The target is adenylate kinase from Actinomycetes: MRLVLVGPPGAGKGTQAEVLSRKLGVPHISTGDLFRSHISNQTELGLEVQSILDEGALVPDSITNEMVRKRLAESDATDGFLLDGFPRNVAQADKLGEFLAVDEHDLDAVLEFRVDEDVVVERLLARGRTDDKEEVIRHRQQVYRNETAPLLSYYAEKVISIDAVGEIDEISERALAALNSLRDEK

The starting nanobody, numbered sequentially along its chain: QVQLQESGGGLVQPGGSLRLSCAASGFTVSKNEMSWVRQAPGEGREWVSDIEPGDGSTFYADSVKGRFTIARDNVKNTLYLLMDSLKSDDTAVYYCARYTLEFRLLGDGEPDHWGQGTQVTVSS

Modelled complex:
């Protein structure tokens, strides 16, 4: 299984990624973890990323693409993976397609974790004293929607939408059931 | 090299005022989300205030709202916390902290750089 995860901040995407990674037997590959690993190991790419982050900028696609390309070439990822935080735009999605095509592979699905903004706000506020942070939470939900819409359109025929409301196990079971239905059709 | 240096702490009586400064080097304060976080003796760290990059929207914890003001001076590349009507409960070490845009967009909630802190003590 070669999967991409998409979901707004607070949808529980990272928790679901860990559960699904274990149950599907594929590595969870997160761009945040890739950046942190390269920075902490002081690789050439890590030094470039650190400088860019220190200037308050986003990491250019060329750097992110190279980190992901190298990670997907590692032996544990040859039989599948669960990508989190990549692609985040159409240009990165094109590059992912090129990376997979080298070995005659393709994505199996894009899992979209869907949740109402009000549910996300309630969930995040319940984690602690965040009542005066509601405006921040809603702002970041809007940023997510604006940046993700083109990506979901690009992957329209591969998107599987998962209702991200409920307990961790309920959401995981919905995702696994949808993925098993996909495997049964092949 | 990123550095954050807090100053302006001290001993003050209840009802008094202080201005904390956080001098930044190695990055531009206005291009990054910045915050003040405090830690009272024997307590965990408590978020106090944020200022967003760009438009400079400000946010405050309920415990300090109306009494504290976060500000930045882009010419001096310095973050401030203006504290009025201080209470004994405000006694803590105050840290300034930086978040990066990339990790915030990925959903990471933790600062990537902290200062050494400045002590604020409110007692009669």
């Amino acid at each position: 299984m070669r999967l991409v995860l998409v979901g707004p901040p607070g949808a529980g995407k990272g928790t679901q990624a860990e559960v699904l990674s274990r149950k599907l037997g594929v590595p969870h590959i997160s761009t945040g973890d890739l950046f942190r690993s390269h920075i902490s190991n002081q690789t050439e790419l890590g030094l470039e990323v650190q400088s860019i982050l220190d200037e308050g900028a986003l990491v250019p696609d060329s750097i992110t693409n190279e980190m992901v390309r190298k990670r997907l070439a590692e032996s544990d990822a040859t039989d599948g993976f669960l990508l989190d935080g990549f692609p985040r735009n159409v240009a990165q999605a094109d590059k992912l397609g090129e990376f997979l095509a080298v070995d005659e592979h393709d994505l199996d699905a894009v899992l979209e974790f869907r949740v109402d903004e009000d549910v996300v706000v309630e969930r995040l506020l319940a984690r602690g004293r965040t009542d005066d942070k509601e405006e921040v939470i809603r702002h970041r939900q809007q940023v997510y929607r604006n940046e993700t819409a083109p990506l979901l359109s690009y992957y329209a025929e591969k998107v599987i939408s998962i209702d991200a409301v409920g307990e961790i196990d309920e959401i995981s079971e919905r995702a696994l059931a949808a993925l098993n239905s996909l495997r049964d059709e092949k | 090299q990123v550095q954050l240096q807090e100053s302006g702490g001290g001993l003050v009586q209840p009802g008094g005022s202080l201005r904390l400064s956080c001098a930044a080097s190695g990055f531009t304060v206005s291009k990054n989300e910045m915050s003040w976080v405090r830690q009272a003796p024997g307590e965990g760290r408590e978020w106090v205030s944020d200022i967003e990059p760009g438009d400079g929207s400000t946010f405050y914890a309920d415990s300090v709202k109306g009494r504290f003001t976060i500000a930045r001076d882009n010419v001096k590349n310095t973050l401030y916390l203006l504290m009025d009507s201080l209470k004994s409960d405000d006694t803590a070490v105050y840290y300034c902290a930086r978040y990066t845009l990339e990790f915030r967009l990925l959903g990471d909630g933790e600062p990537d750089h902290w200062g050494q802190g400045t002590q604020v003590t409110v007692s009669s």

All structures and binding outcomes here are computed predictions, not measurements.

Q: Would you expect E102L/F103E/R104E/L105M to loosen this binder's hold on the target?

A: Yes, the predicted hold loosens. In the starting CDR3 loop, binder E102 forms a salt bridge with target R88 and a hydrogen bond to the V59 backbone, while binder F103 rests against target G32, F35, R36 and L53. The variant cannot be placed reliably, but leucine cannot make those polar bonds, and glutamate seems a poor substitute for a packed ring.

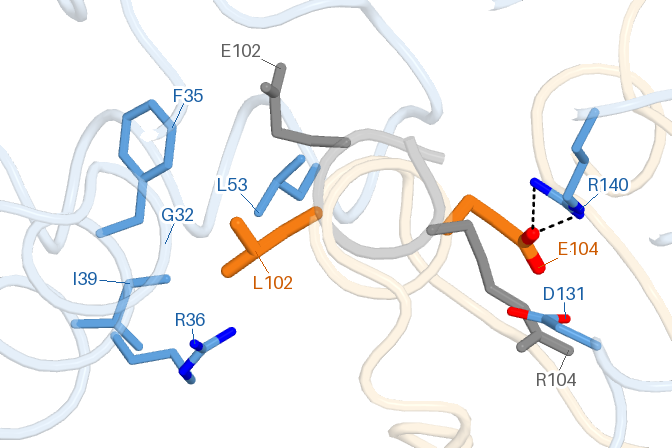
E102L and R104E near target F35, R36 and R140, with old side chains gray, new ones orange and target residues blue. These views use one predicted model apiece and draw its polar contacts as dashes; the text counts only contacts that most of the models share.

Q: Is N32Y/E102N/R104H/L106I predicted to improve on the running best?

A: No, it is a predicted step backward, with no dependable binding position. Asparagine keeps binder position 102 polar but is shorter and uncharged, so it may be a poorer partner for target R88. The other swaps could also contribute.

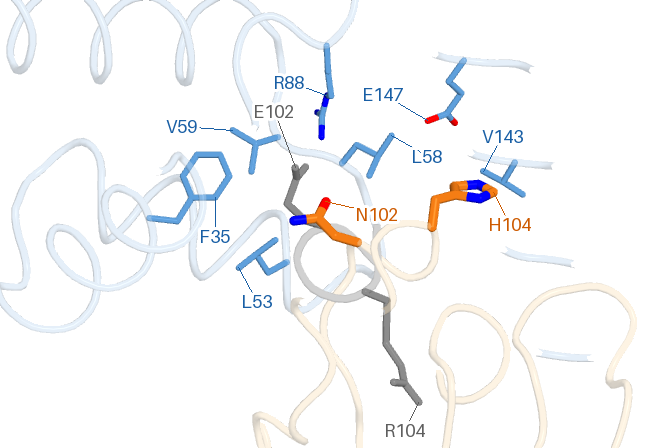
E102N and R104H, overlaid on the earlier pose, near target V59, R88 and V143.

Q: I only have budget for variants that improve predicted binding. Does F27S/F103A/R104Y/L105R qualify?

A: It doesn't; predicted binding goes down. The binder loses the F103 ring and puts a charge where its L105 lay against target L58. Lost hydrophobic packing is a plausible cause, though the new contacts are uncertain.

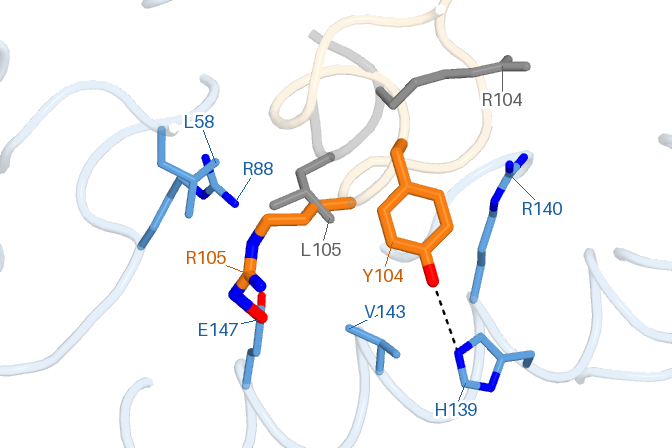
L105R and R104Y near target L58, R88 and R140.

Q: Would you expect T28R/K31G/R98L/T100V to loosen the hold?

A: Yes, the modelled hold loosens. Binder R98 pairs with target D54, a salt bridge that leucine cannot form. That loss may matter, but with several swaps and no trustworthy placement, it cannot be singled out.

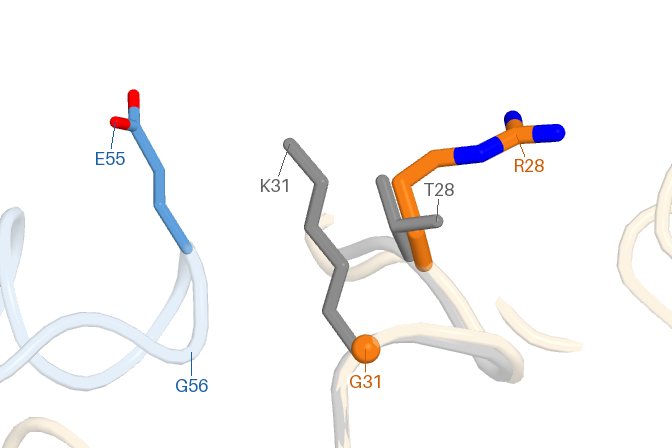
T28R and K31G, overlaid on the earlier pose, beside target E55 and G56.

Q: Would T28H/N32I/E102V/L106T be an improvement on the running best?

A: No, it is computed to be a step backward, and its position is unresolved. Binder E102 again loses its charge, and binder L106, which lies against target F35, becomes smaller and more polar. Either could weaken the loop's fit.

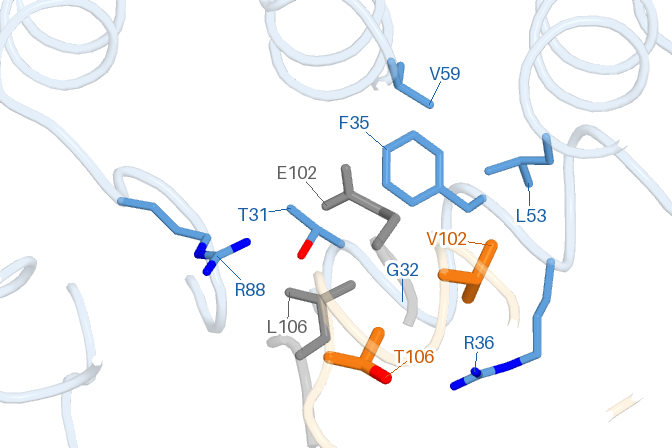
E102V and L106T near target F35, V59 and R88.

Q: Does G26N/F59L/R98H/L105V earn a place in the budget?

A: It doesn't; expected binding falls, and the starting design remains the running best. Binder F59 covers target E135 and V136, binder R98 pairs with target D54, and binder L105 meets target L58. Shorter replacements may fail to reach these partners, although no reliable structure confirms this.

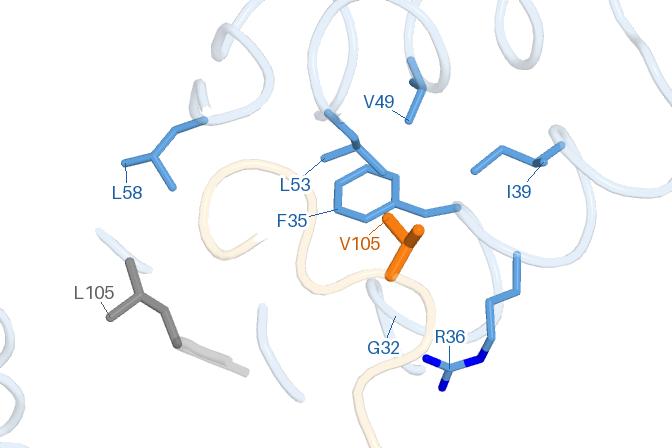
L105V, overlaid on the earlier pose, with target F35, L53 and L58.

Q: Would you expect E52Y/F59Y/T100S/G109D to loosen the hold?

A: No, the predicted hold tightens, and all four swaps are carried forward. Binder D109 gains a salt bridge with target R127, where glycine had no steady contact. Binder Y59 still lies against target V136, while binder Y52 only grazes it. Binder S100 retains little of threonine's contact with target L53, and binder E33 loses its bridge to target R140. The new charge pair may outweigh these losses, but no swap is tested alone.

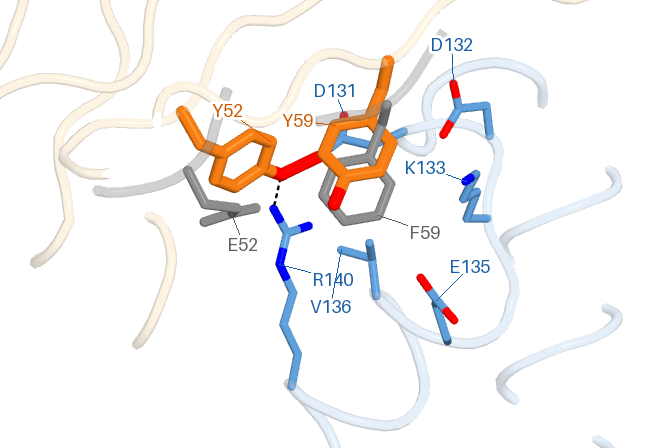
F59Y and E52Y near target K133, E135 and V136.

Q: Is E33R/E102M predicted to improve on the running best?

A: No, it is a large predicted step backward, without a credible placement. Binder E33 has no steady contact at this stage, which points suspicion toward E102M. Methionine could pack against target F35 and L58, but it cannot pair with R88.

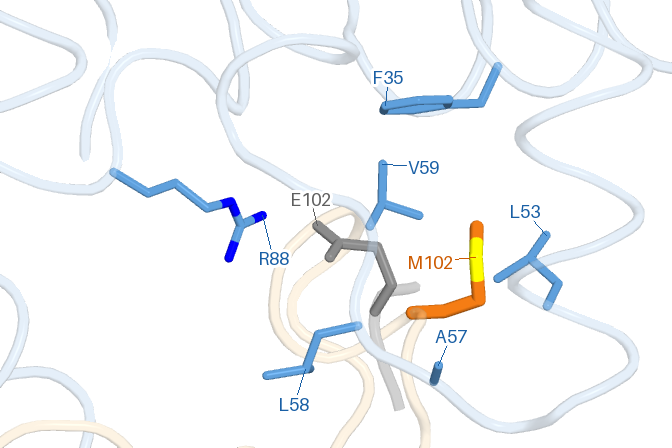
E102M among target F35, L58, V59 and R88.

Q: With a budget only for gains, does G26Y/E110D qualify?

A: It doesn't; predicted binding is about flat, so neither swap is kept. Binder position 26 skims target D54 before and after, and binder position 110 loses a faint touch on target R129. Target K133 gains a bridge to binder D50 but also sits near the positive binder R104, effects that may cancel.

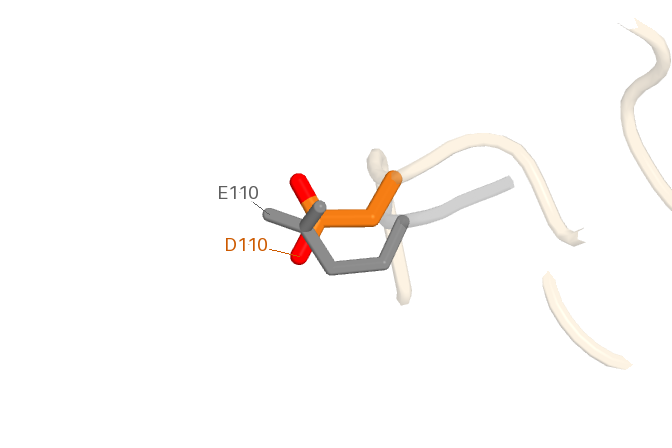
E110D, with no target residue close enough to draw.

Q: Would you expect E33A/L101Y to loosen the hold?

A: Yes, the computed hold loosens greatly. Binder L101 makes a hydrophobic contact with target L58, where a bulkier, more polar tyrosine may fit poorly. The variant's placement is uncertain, and E33A could share the blame.

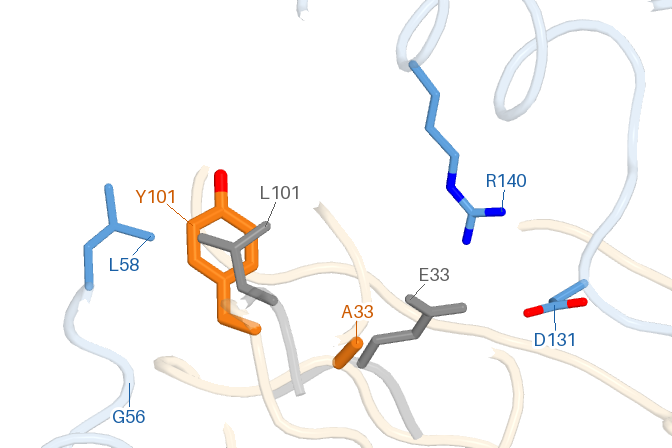
L101Y and E33A near target G56, L58 and R140.

Q: Would Y52R/D108Y improve on the running best?

A: No, the prediction is far worse, with no settled arrangement. Binder Y52 only brushes target V136, but binder D108 forms a salt bridge with target R36. Removing an acid while adding a base probably suits this arginine-rich site badly.

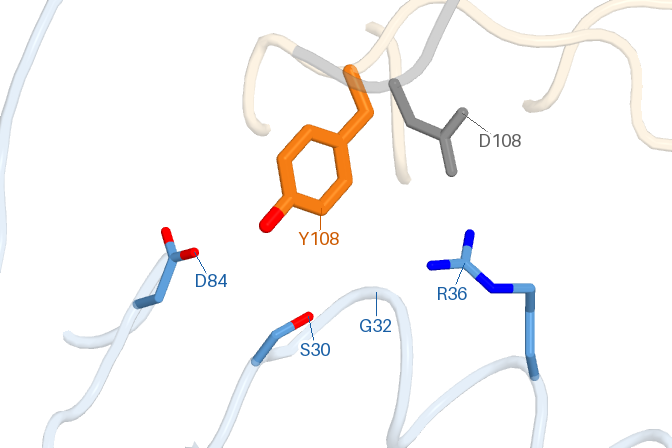
D108Y, overlaid on the earlier pose, near target G32, R36 and D84.

Q: Does E33Y/L106T qualify for the budget?

A: It doesn't; predicted binding drops sharply. Binder L106 nestles against target T31 and F35, and threonine offers less hydrophobic surface. Without dependable new contacts, that explanation cannot be separated from an effect of E33Y.

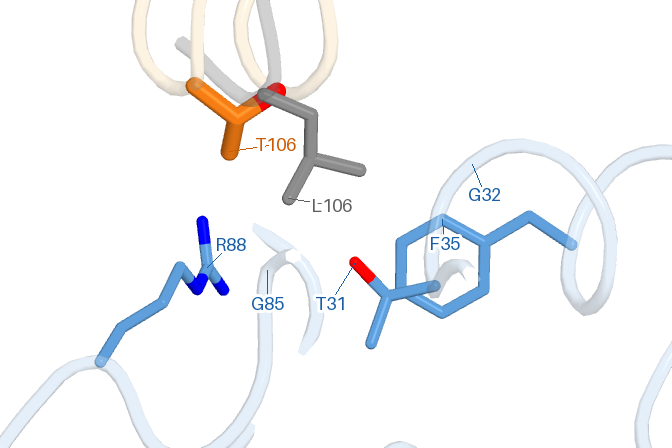
L106T beside target T31, G32 and F35.

Q: Would you expect N32L/D55E to loosen the hold?

A: No, the predicted hold tightens greatly, and both swaps join the running best. In CDR1, binder position 32 trades a hydrogen bond to the target D54 backbone for packing against G56, whose lack of a side chain may let leucine sit close. Binder position 55, in CDR2, has no steady contact before or after. Elsewhere, binder D50 gains a bridge to target K133, and binder W47 leaves target D131. N32L looks the likelier contributor, but it is not isolated.

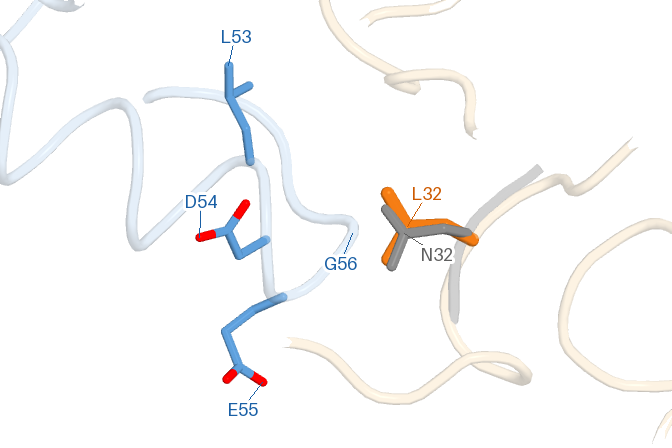
N32L beside target D54, E55 and G56.

Q: Is Y59K/F103V predicted to be an improvement?

A: No, it is a large modelled step backward, and the new contacts are unclear. Binder Y59 lies against target K133 and V136 and hydrogen-bonds to E135, whereas lysine might repel K133. Valine probably cannot span the target surface that binder F103 covers.

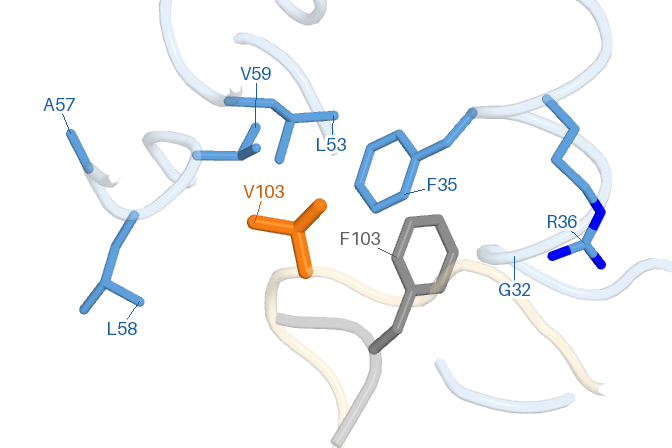
F103V near target G32, F35, R36 and L53.

Q: Is E33M/L105W worth a place in the budget?

A: It isn't; computed binding falls steeply. Binder W105 touches target L58 and V143 just as leucine did, and binder position 33 loses only a slight contact with target R140. Despite some new packing elsewhere, binder R104 stops packing against target R140, and binder D109 approaches the like-charged target D132. The larger ring may displace the loop, but the contacts do not fully explain so large a loss.

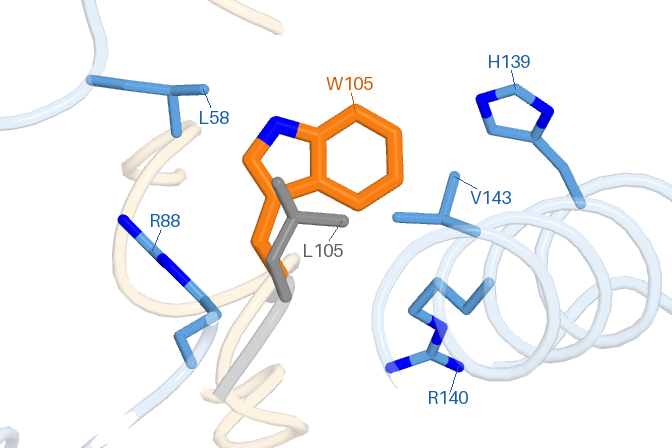
L105W near target L58, R140 and V143.

Q: Would you expect D50T/R104Y/L106N/D108W to loosen the hold?

A: Yes, the predicted hold loosens, and the binder shifts. Binder Y104 removes a like-charge encounter with target R140 and hydrogen-bonds to the backbone of R140 and Q141, while binder N106 bonds to target T31. However, the salt bridges to target K133 and R36 disappear, as does the packing of binder position 106 against target F35. The new hydrogen bonds apparently do not repay those losses.

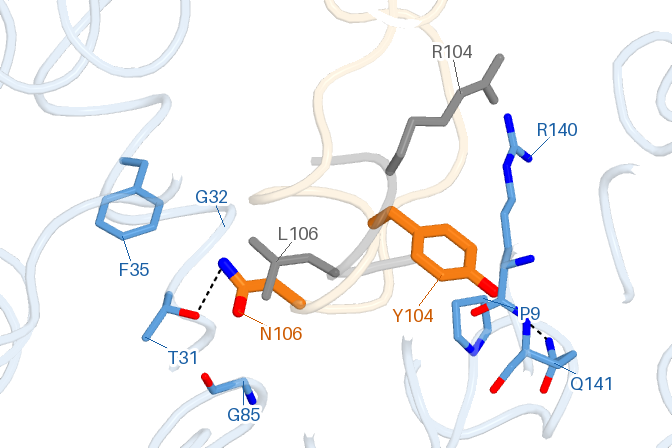
L106N and R104Y near target P9, T31, R140 and Q141.

The best design overall carries N32L/E52Y/D55E/F59Y/T100S/G109D and is predicted to bind far better than the start, with moderate confidence in its interface: QVQLQESGGGLVQPGGSLRLSCAASGFTVSKLEMSWVRQAPGEGREWVSDIYPGEGSTYYADSVKGRFTIARDNVKNTLYLLMDSLKSDDTAVYYCARYSLEFRLLGDDEPDHWGQGTQVTVSS

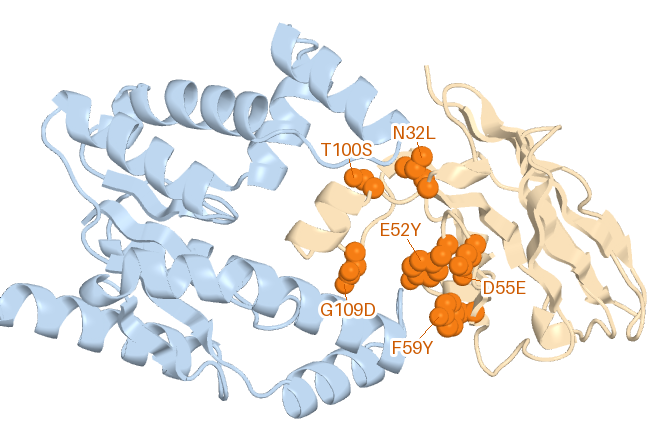
The final complex, with the target pale blue, the binder pale orange and changed side chains as orange spheres.

The predictions favor a binder whose CDR3 combines acids with hydrophobic side chains. Binder E102 and D108 pair with target R88 and R36, and binder R98 with target D54. Binder L101 and L105 cover target L58, while binder F103 and L106 meet target F35. Outside that loop, they favor binder L32 against target G56, binder Y59 against target V136, and binder D50 opposite target K133.

They disfavor removing those charge pairs, or making the loop's hydrophobic residues smaller, much bulkier or polar. Every variant replacing binder E33 or R104 also fares worse, although E33 ends with little contact and R104 sits near a like charge. Because swaps always come in groups, each preference for a single position remains an inference.